Researcher: The target is RNA polymerase subunit sigma from Pelagerythrobacter aerophilus, possibly just one domain of it.

Target sequence: MMPEGMSREEGIERVKRALRRMPYRQREVYLAVRIDDADYRDIAKRLGITTKQVEREFAAAIRQVGRALRERHPEPWWRWPRWIGDHIRG

Starting minibinder: SIEEKVEAFQAFFKQVTENGNGEDIDLLAENYVRFKRWKNELIRELKELLPPDDDDDDDPAKIARIRAYLRALDDAMEMLMEKPLLFFAPDLL

Predicted structure:
Amino acid sequence: MMPEGMSREEGIERVKRALRRMPYRQREVYLAVRIDDADYRDIAKRLGITTKQVEREFAAAIRQVGRALRERHPEPWWRWPRWIGDHIRG
Amino acid sequence: SIEEKVEAFQAFFKQVTENGNGEDIDLLAENYVRFKRWKNELIRELKELLPPDDDDDDDPAKIARIRAYLRALDDAMEMLMEKPLLFFAPDLL
């Protein structure tokens, strides 16, 4: 959940900073998915990489953006992994 | 099946986000990537069911079901990324 005191403009600036800092291919994947709503297979073909690599780059981009939005407001993450694992297994 | 997966993930994400446990960025990213993959697959399946040829009477209920799955996946992804971070992407360029 985003911090309640964060304005839209501040959120945009934090995401822009994260995008500028990430590796070029990682940024290209993030933008293709988010702006172009592109299918992973099409992104993979265009970039000359596998769909697994596209997924890895996209996950890495999400982590960078999420970290930038949560900077200076960390919450303990260890409560999540066990609880989520139980639900993911079904 | 896919319907069961989507419903399970939608319920899972609602429970997680309502508990305020959005701090495990790695798990959030992995699940968001997975949901997008499933969305890609469902869209491709829907395209196969919607071609103009109506000789094979594909069940209208099947098409409606896939659209419901897509809405559930979109809702789950939106809940994962509150304050439509995804919606802000156009403003970033």

Modeller: Every structure and binding effect discussed here is a computational prediction, not a measurement.

Researcher: What does K36->Y do in the binder's second helix?

Modeller: It is predicted to boost binding, and this design becomes the current lead. Lysine lies against the target's V33, Y40 and F58 and forms a salt bridge with D37. The binder resettles, and tyrosine touches V33, A38 and Y40 while hydrogen bonding to D37 and the backbone of D37 and A38. A ring with a polar tip probably suits this partly greasy, partly polar patch.

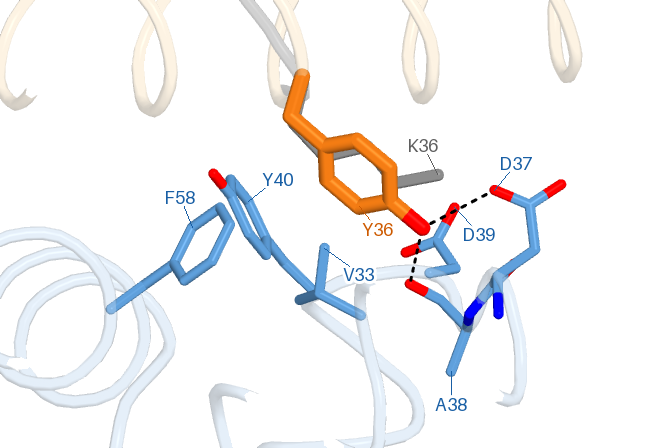
K36->Y near target V33, D37, A38 and Y40, with the old side chain gray, the new one orange and target residues blue. Only one of the repeated predictions is pictured each time, with dashes for its possible hydrogen bonds; the description keeps to bonds found in a majority of the models.

Researcher: And P84->L, in the third helix?

Modeller: It scores above the current lead and takes its place, keeping Y36. Proline has no lasting hold on the target. With the binder repositioned, leucine rests against target I62, and the backbone at binder positions 83 and 84 hydrogen bonds to target R70. Leucine plausibly supplies nonpolar reach while freeing the backbone from proline's constraints.

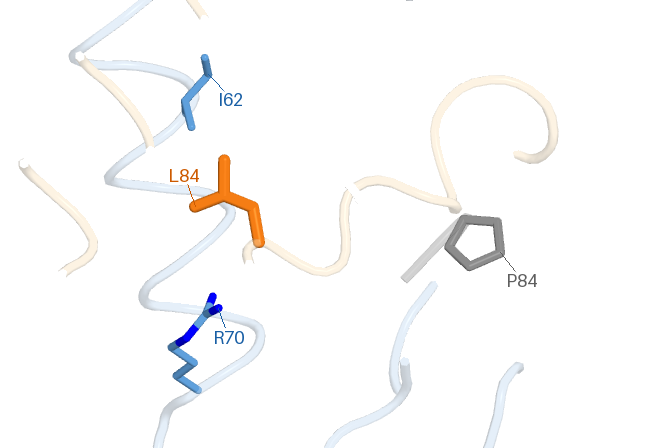
P84->L beside target I62 and R70.

Researcher: What about L84->D at that same position?

Modeller: That is expected to hurt badly, so leucine stays. Aspartate forms a salt bridge with target R70 and touches M1, but the binder moves, losing leucine's contact with I62 and the backbone bonds from positions 83 and 84 to R70. Charge pairing appears a poor substitute for that nonpolar fit.

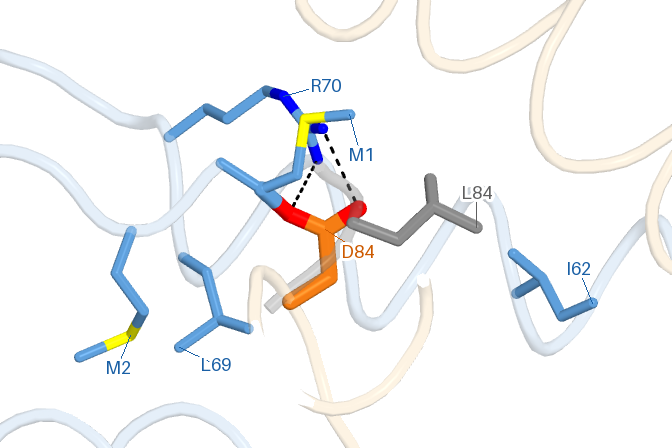
L84->D with target M1, I62 and R70.

Researcher: How does P90->S fare in the binder's tail?

Modeller: It scores level with the current lead and is not kept. Proline only grazes target I35 and serine finds no regular partner, so little seems to be at stake.

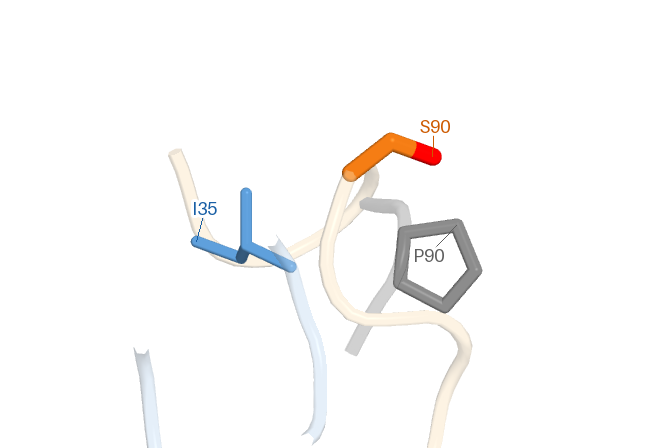
P90->S near target I35.

Researcher: What happens with I43->R + F87->N?

Modeller: The calculation favors the pair, and both enter the current lead. In the second helix, isoleucine makes no persistent target contact, whereas arginine pairs with the acidic target D37. In the tail, phenylalanine touches target M1 and asparagine gives that up. Elsewhere, binder E23 gains a salt bridge with target R70. Since the replacements arrive together, neither can take the credit alone.

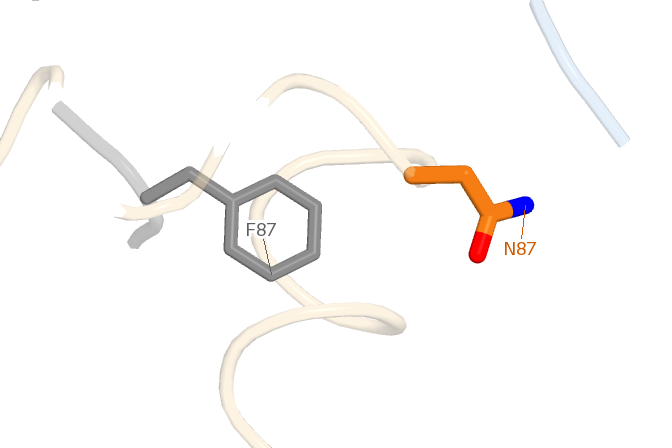
F87->N, with no target residue close enough to be drawn.

Researcher: How about A29->V + A89->F?

Modeller: No real change is predicted, and neither is retained. In the second helix, valine extends alanine's contact with target I62 to A59 and R63. In the tail, alanine skims target R8, while phenylalanine skims R34. Binder Y32 loses touch with target I62, among other losses that may offset the gains.

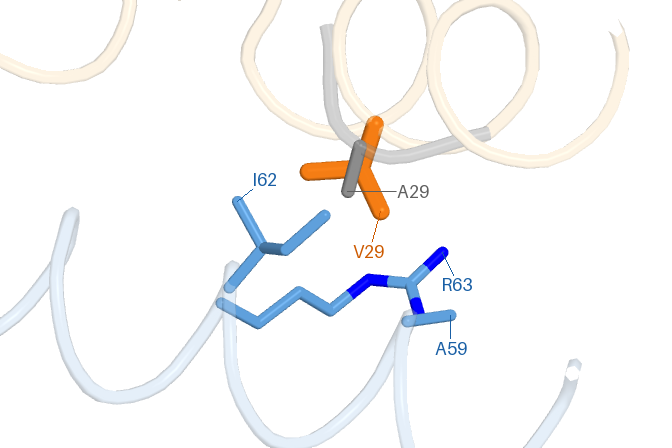
A29->V facing target A59, I62 and R63.

Researcher: And A29->V by itself?

Modeller: It also ties by the score, so alanine remains. Valine again reaches target A59 and R63 as well as I62, but binder I25 loses contact with target R63 and G66. The larger side chain seems to redistribute the packing without improving it.

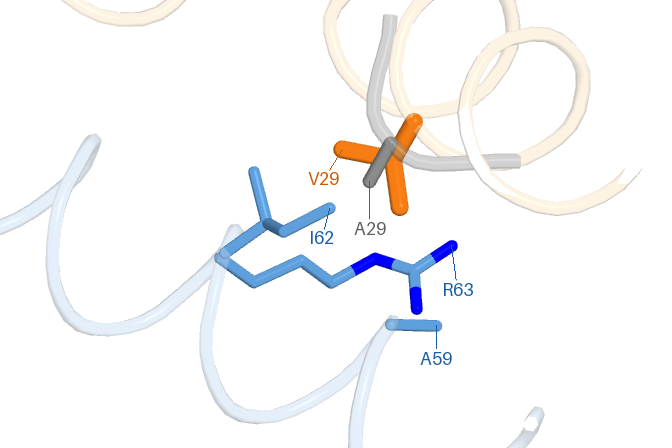
A29->V alongside target A59, I62 and R63.

Researcher: What does L84->W do?

Modeller: It is predicted to diminish binding and is set aside. Leucine nestles against target I62 and G66, whereas tryptophan only brushes L69 and R70. The binder shifts, and the backbone bonds from its positions 83 and 84 to R70 disappear. Taken with proline and aspartate, this suggests the site prefers a flexible, nonpolar side chain of moderate size.

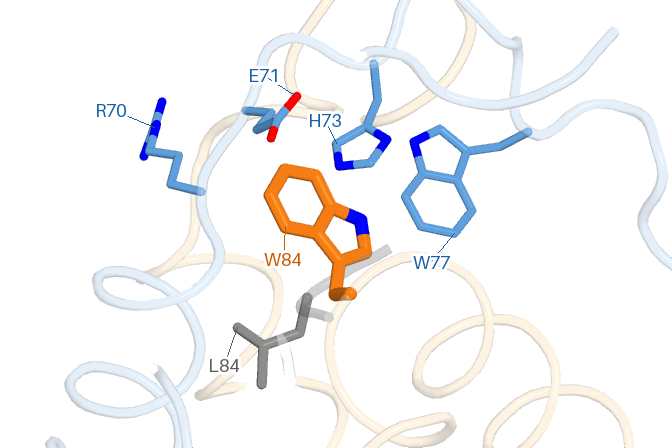
L84->W near target R70, E71, H73 and W77.

Researcher: What comes of S1->G + A89->F?

Modeller: The calculation is indifferent, and the current lead stands. Neither serine nor glycine at the binder's first position engages the target. Phenylalanine turns alanine's faint touch on target R8 into fuller contact with R8 and G11, with no predicted benefit.

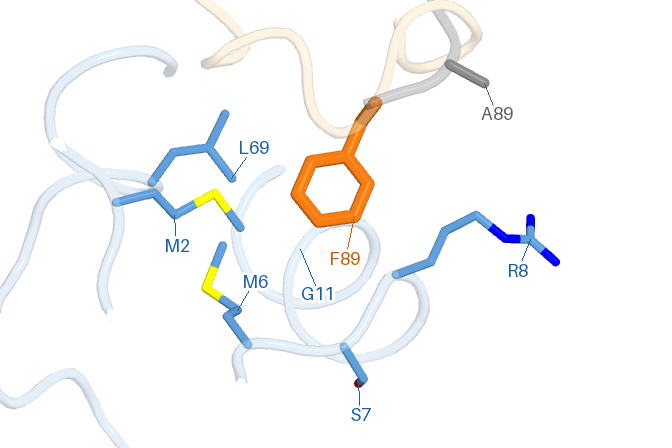
A89->F by target R8 and G11.

Researcher: And A89->F alone?

Modeller: It is expected neither to help nor to hurt, and is left out. The ring leans on target R8 more fully than alanine does, and binder D26 gains a salt bridge with target R67. The contacts do not explain why these additions bring nothing.

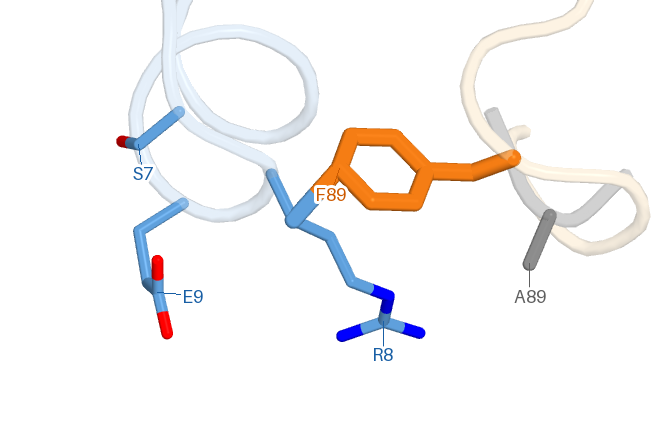
A89->F next to target S7, R8 and E9.

Researcher: What about I25->V in the second helix?

Modeller: It scores about the same, and isoleucine is retained. Isoleucine spans target R63, G66, R67 and R70, and the shorter valine keeps all but R67. Either branched side chain can apparently cover the glycine and the nonpolar stems of nearby arginines.

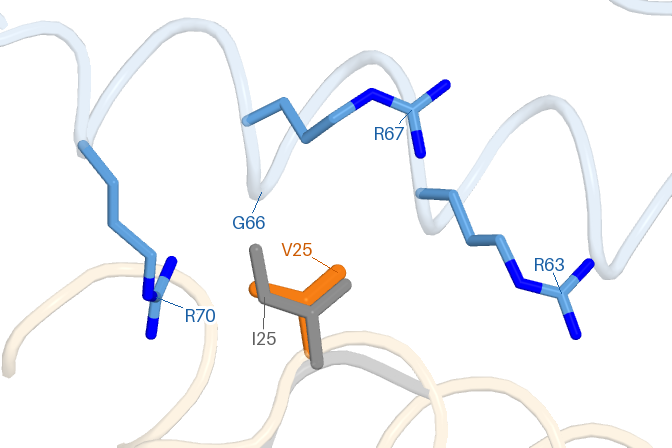
I25->V against target R63, G66, R67 and R70.

Researcher: How does L49->I + A89->F compare?

Modeller: It is on a par by the score, so neither carries forward. Binder position 49, in the second helix, stays off the interface with either residue. Phenylalanine again settles on target R8, which alanine hardly reaches, so position 89 looks permissive.

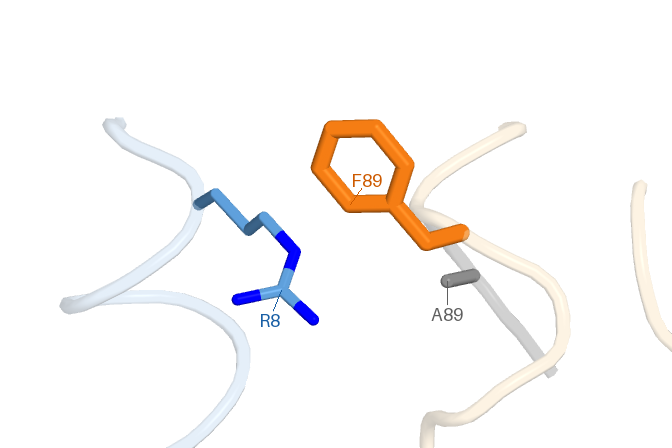
A89->F beside target R8.

Researcher: What does P90->S do in the current lead, now that it has R43 and N87?

Modeller: Predicted binding is essentially unchanged, and proline stays. Here proline's backbone hydrogen bonds to target R34, while serine makes only glancing contact with it. That bond appears dispensable.

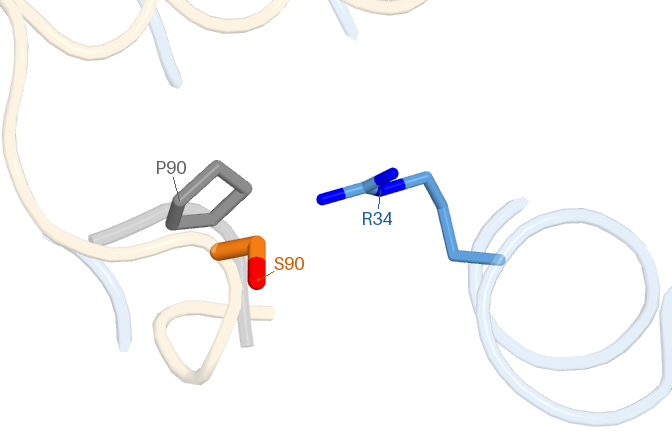
P90->S near target R34.

Researcher: And M81->Y in the third helix?

Modeller: The calculation disfavors it, so methionine is kept. Methionine lies along target R34, and tyrosine preserves that contact and adds a hydrogen bond. However, binder L84 loses its contact with target G66 and its backbone bond to R70, and binder L86 leaves target P3. The rigid ring may gain its bond at the expense of neighboring residues' fit.

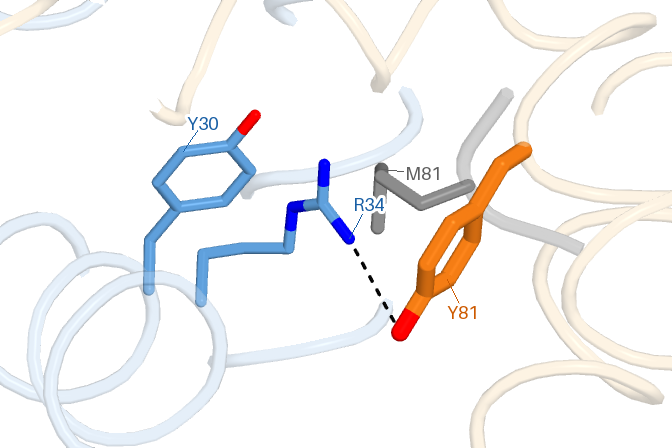
M81->Y with target Y30 and R34.

Researcher: What about E30->D in the second helix?

Modeller: It makes no appreciable difference to the score and is not adopted. Glutamate and the shorter aspartate both form a salt bridge with target R63, so either length seems adequate to deliver the charge.

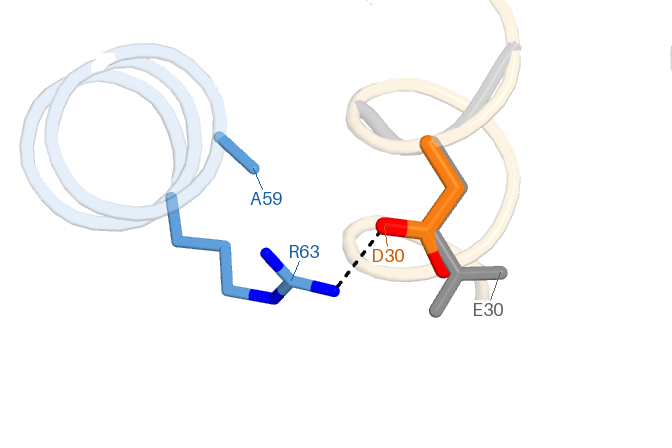
E30->D near target A59 and R63.

Researcher: How does L92->I fare in the tail?

Modeller: The prediction is a draw, leaving leucine in place. Leucine touches target I12. Isoleucine does too, adding contact with V15 and a backbone hydrogen bond to R34. This nonpolar patch appears to accept either shape.

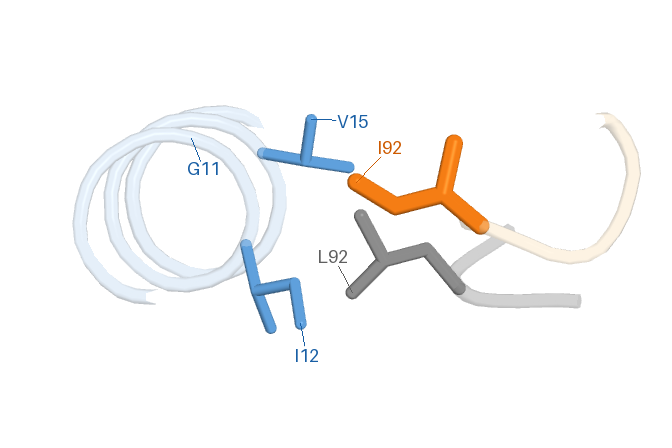
L92->I against target G11, I12 and V15.

Researcher: What happens with E23->I, in the loop before the second helix?

Modeller: This design is inferior by the score, so glutamate stays. Its salt bridge with target R70 gives way to a marginal touch from isoleucine. That bridge also vanishes in several designs that tie, so its loss is probably not the whole cause. Here the binder also shifts: its L84 loses the backbone bond to target R70, its L92 leaves target I12, and its L93 loses a backbone bond to target Y30.

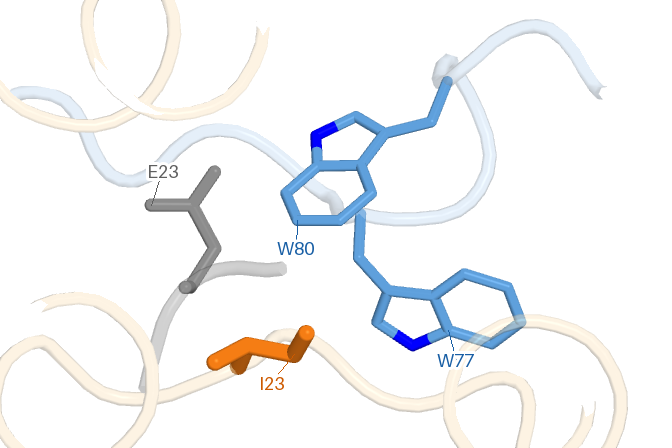
E23->I near target W77 and W80.

Researcher: And L86->Q, just after the third helix?

Modeller: It scores neither above nor below the current lead, which is retained. Leucine contacts target P3, L69 and R70. Glutamine stays against R70 and hydrogen bonds to the backbone of L69, perhaps making up for the lost nonpolar contact.

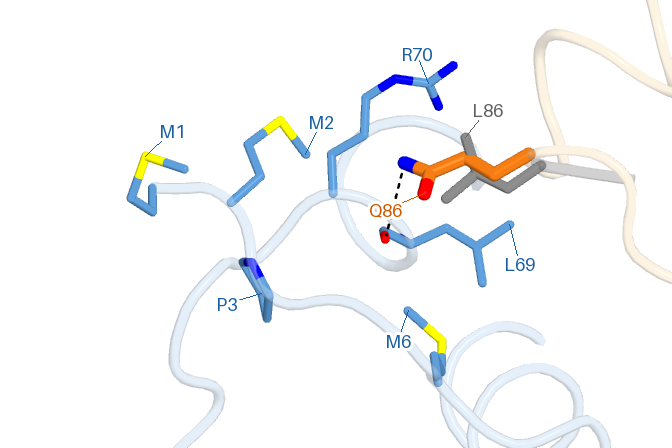
L86->Q among target P3, L69 and R70.

Researcher: What does R43->N + F88->Y do?

Modeller: The expected effect is negligible, and neither is taken up. Asparagine gives up arginine's salt bridge with target D37. In the tail, phenylalanine sits among target M2, M6, S7, R8, G11 and L69, while tyrosine touches only M6 and hydrogen bonds to its backbone. The effects cannot be separated, but the tie cautions against calling the R43 bridge essential.

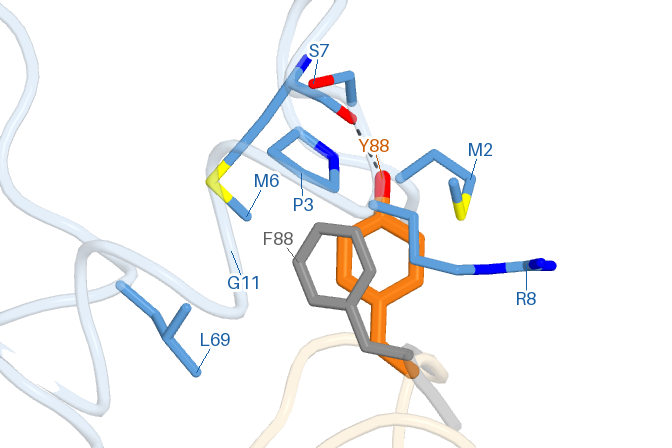
F88->Y among target M2, M6, R8 and L69.

Researcher: Which design comes out best overall?

Modeller: The one carrying K36->Y + P84->L + I43->R + F87->N. It scores far above the start, and its interface is predicted with confidence.

Final sequence: SIEEKVEAFQAFFKQVTENGNGEDIDLLAENYVRFYRWKNELRRELKELLPPDDDDDDDPAKIARIRAYLRALDDAMEMLMEKLLLNFAPDLL

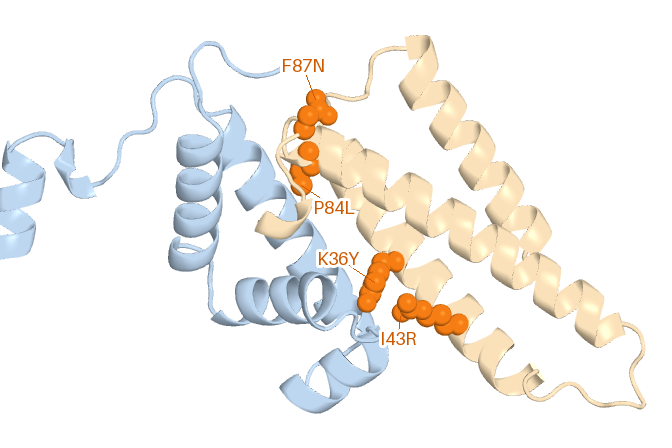
The whole final complex, with the target pale blue, the binder pale orange and side chains that differ from the start as orange spheres.

Researcher: So what does this target want from a binder?

Modeller: The predictions favor a helix that lays nonpolar side chains, binder I25, A29, Y32 and V33, along the target surface from F58 to G66. At binder position 36, they prefer tyrosine to lysine, combining ring contact with hydrogen bonds around target D37. Complementary charges border this strip: binder D26 and E30 face target R63, while binder R37, R43 and R44 meet target E55, D37 and D39, respectively.

At binder position 84, they favor leucine, lying against target I62 and G66 with its backbone bonded to R70. Every design that scores below the current lead loses that bond. The binder's tail adds nonpolar contacts through F88, L92 and L93, and tolerates the replacements tried at 86, 89, 90 and 92.

The calculations argue against proline, tryptophan and especially aspartate at binder position 84, tyrosine at 81 and isoleucine at 23. Extra bulk at 29 or 89 earns nothing, and a new hydrogen bond or salt bridge is not expected to help if it comes at the cost of the fit around L84.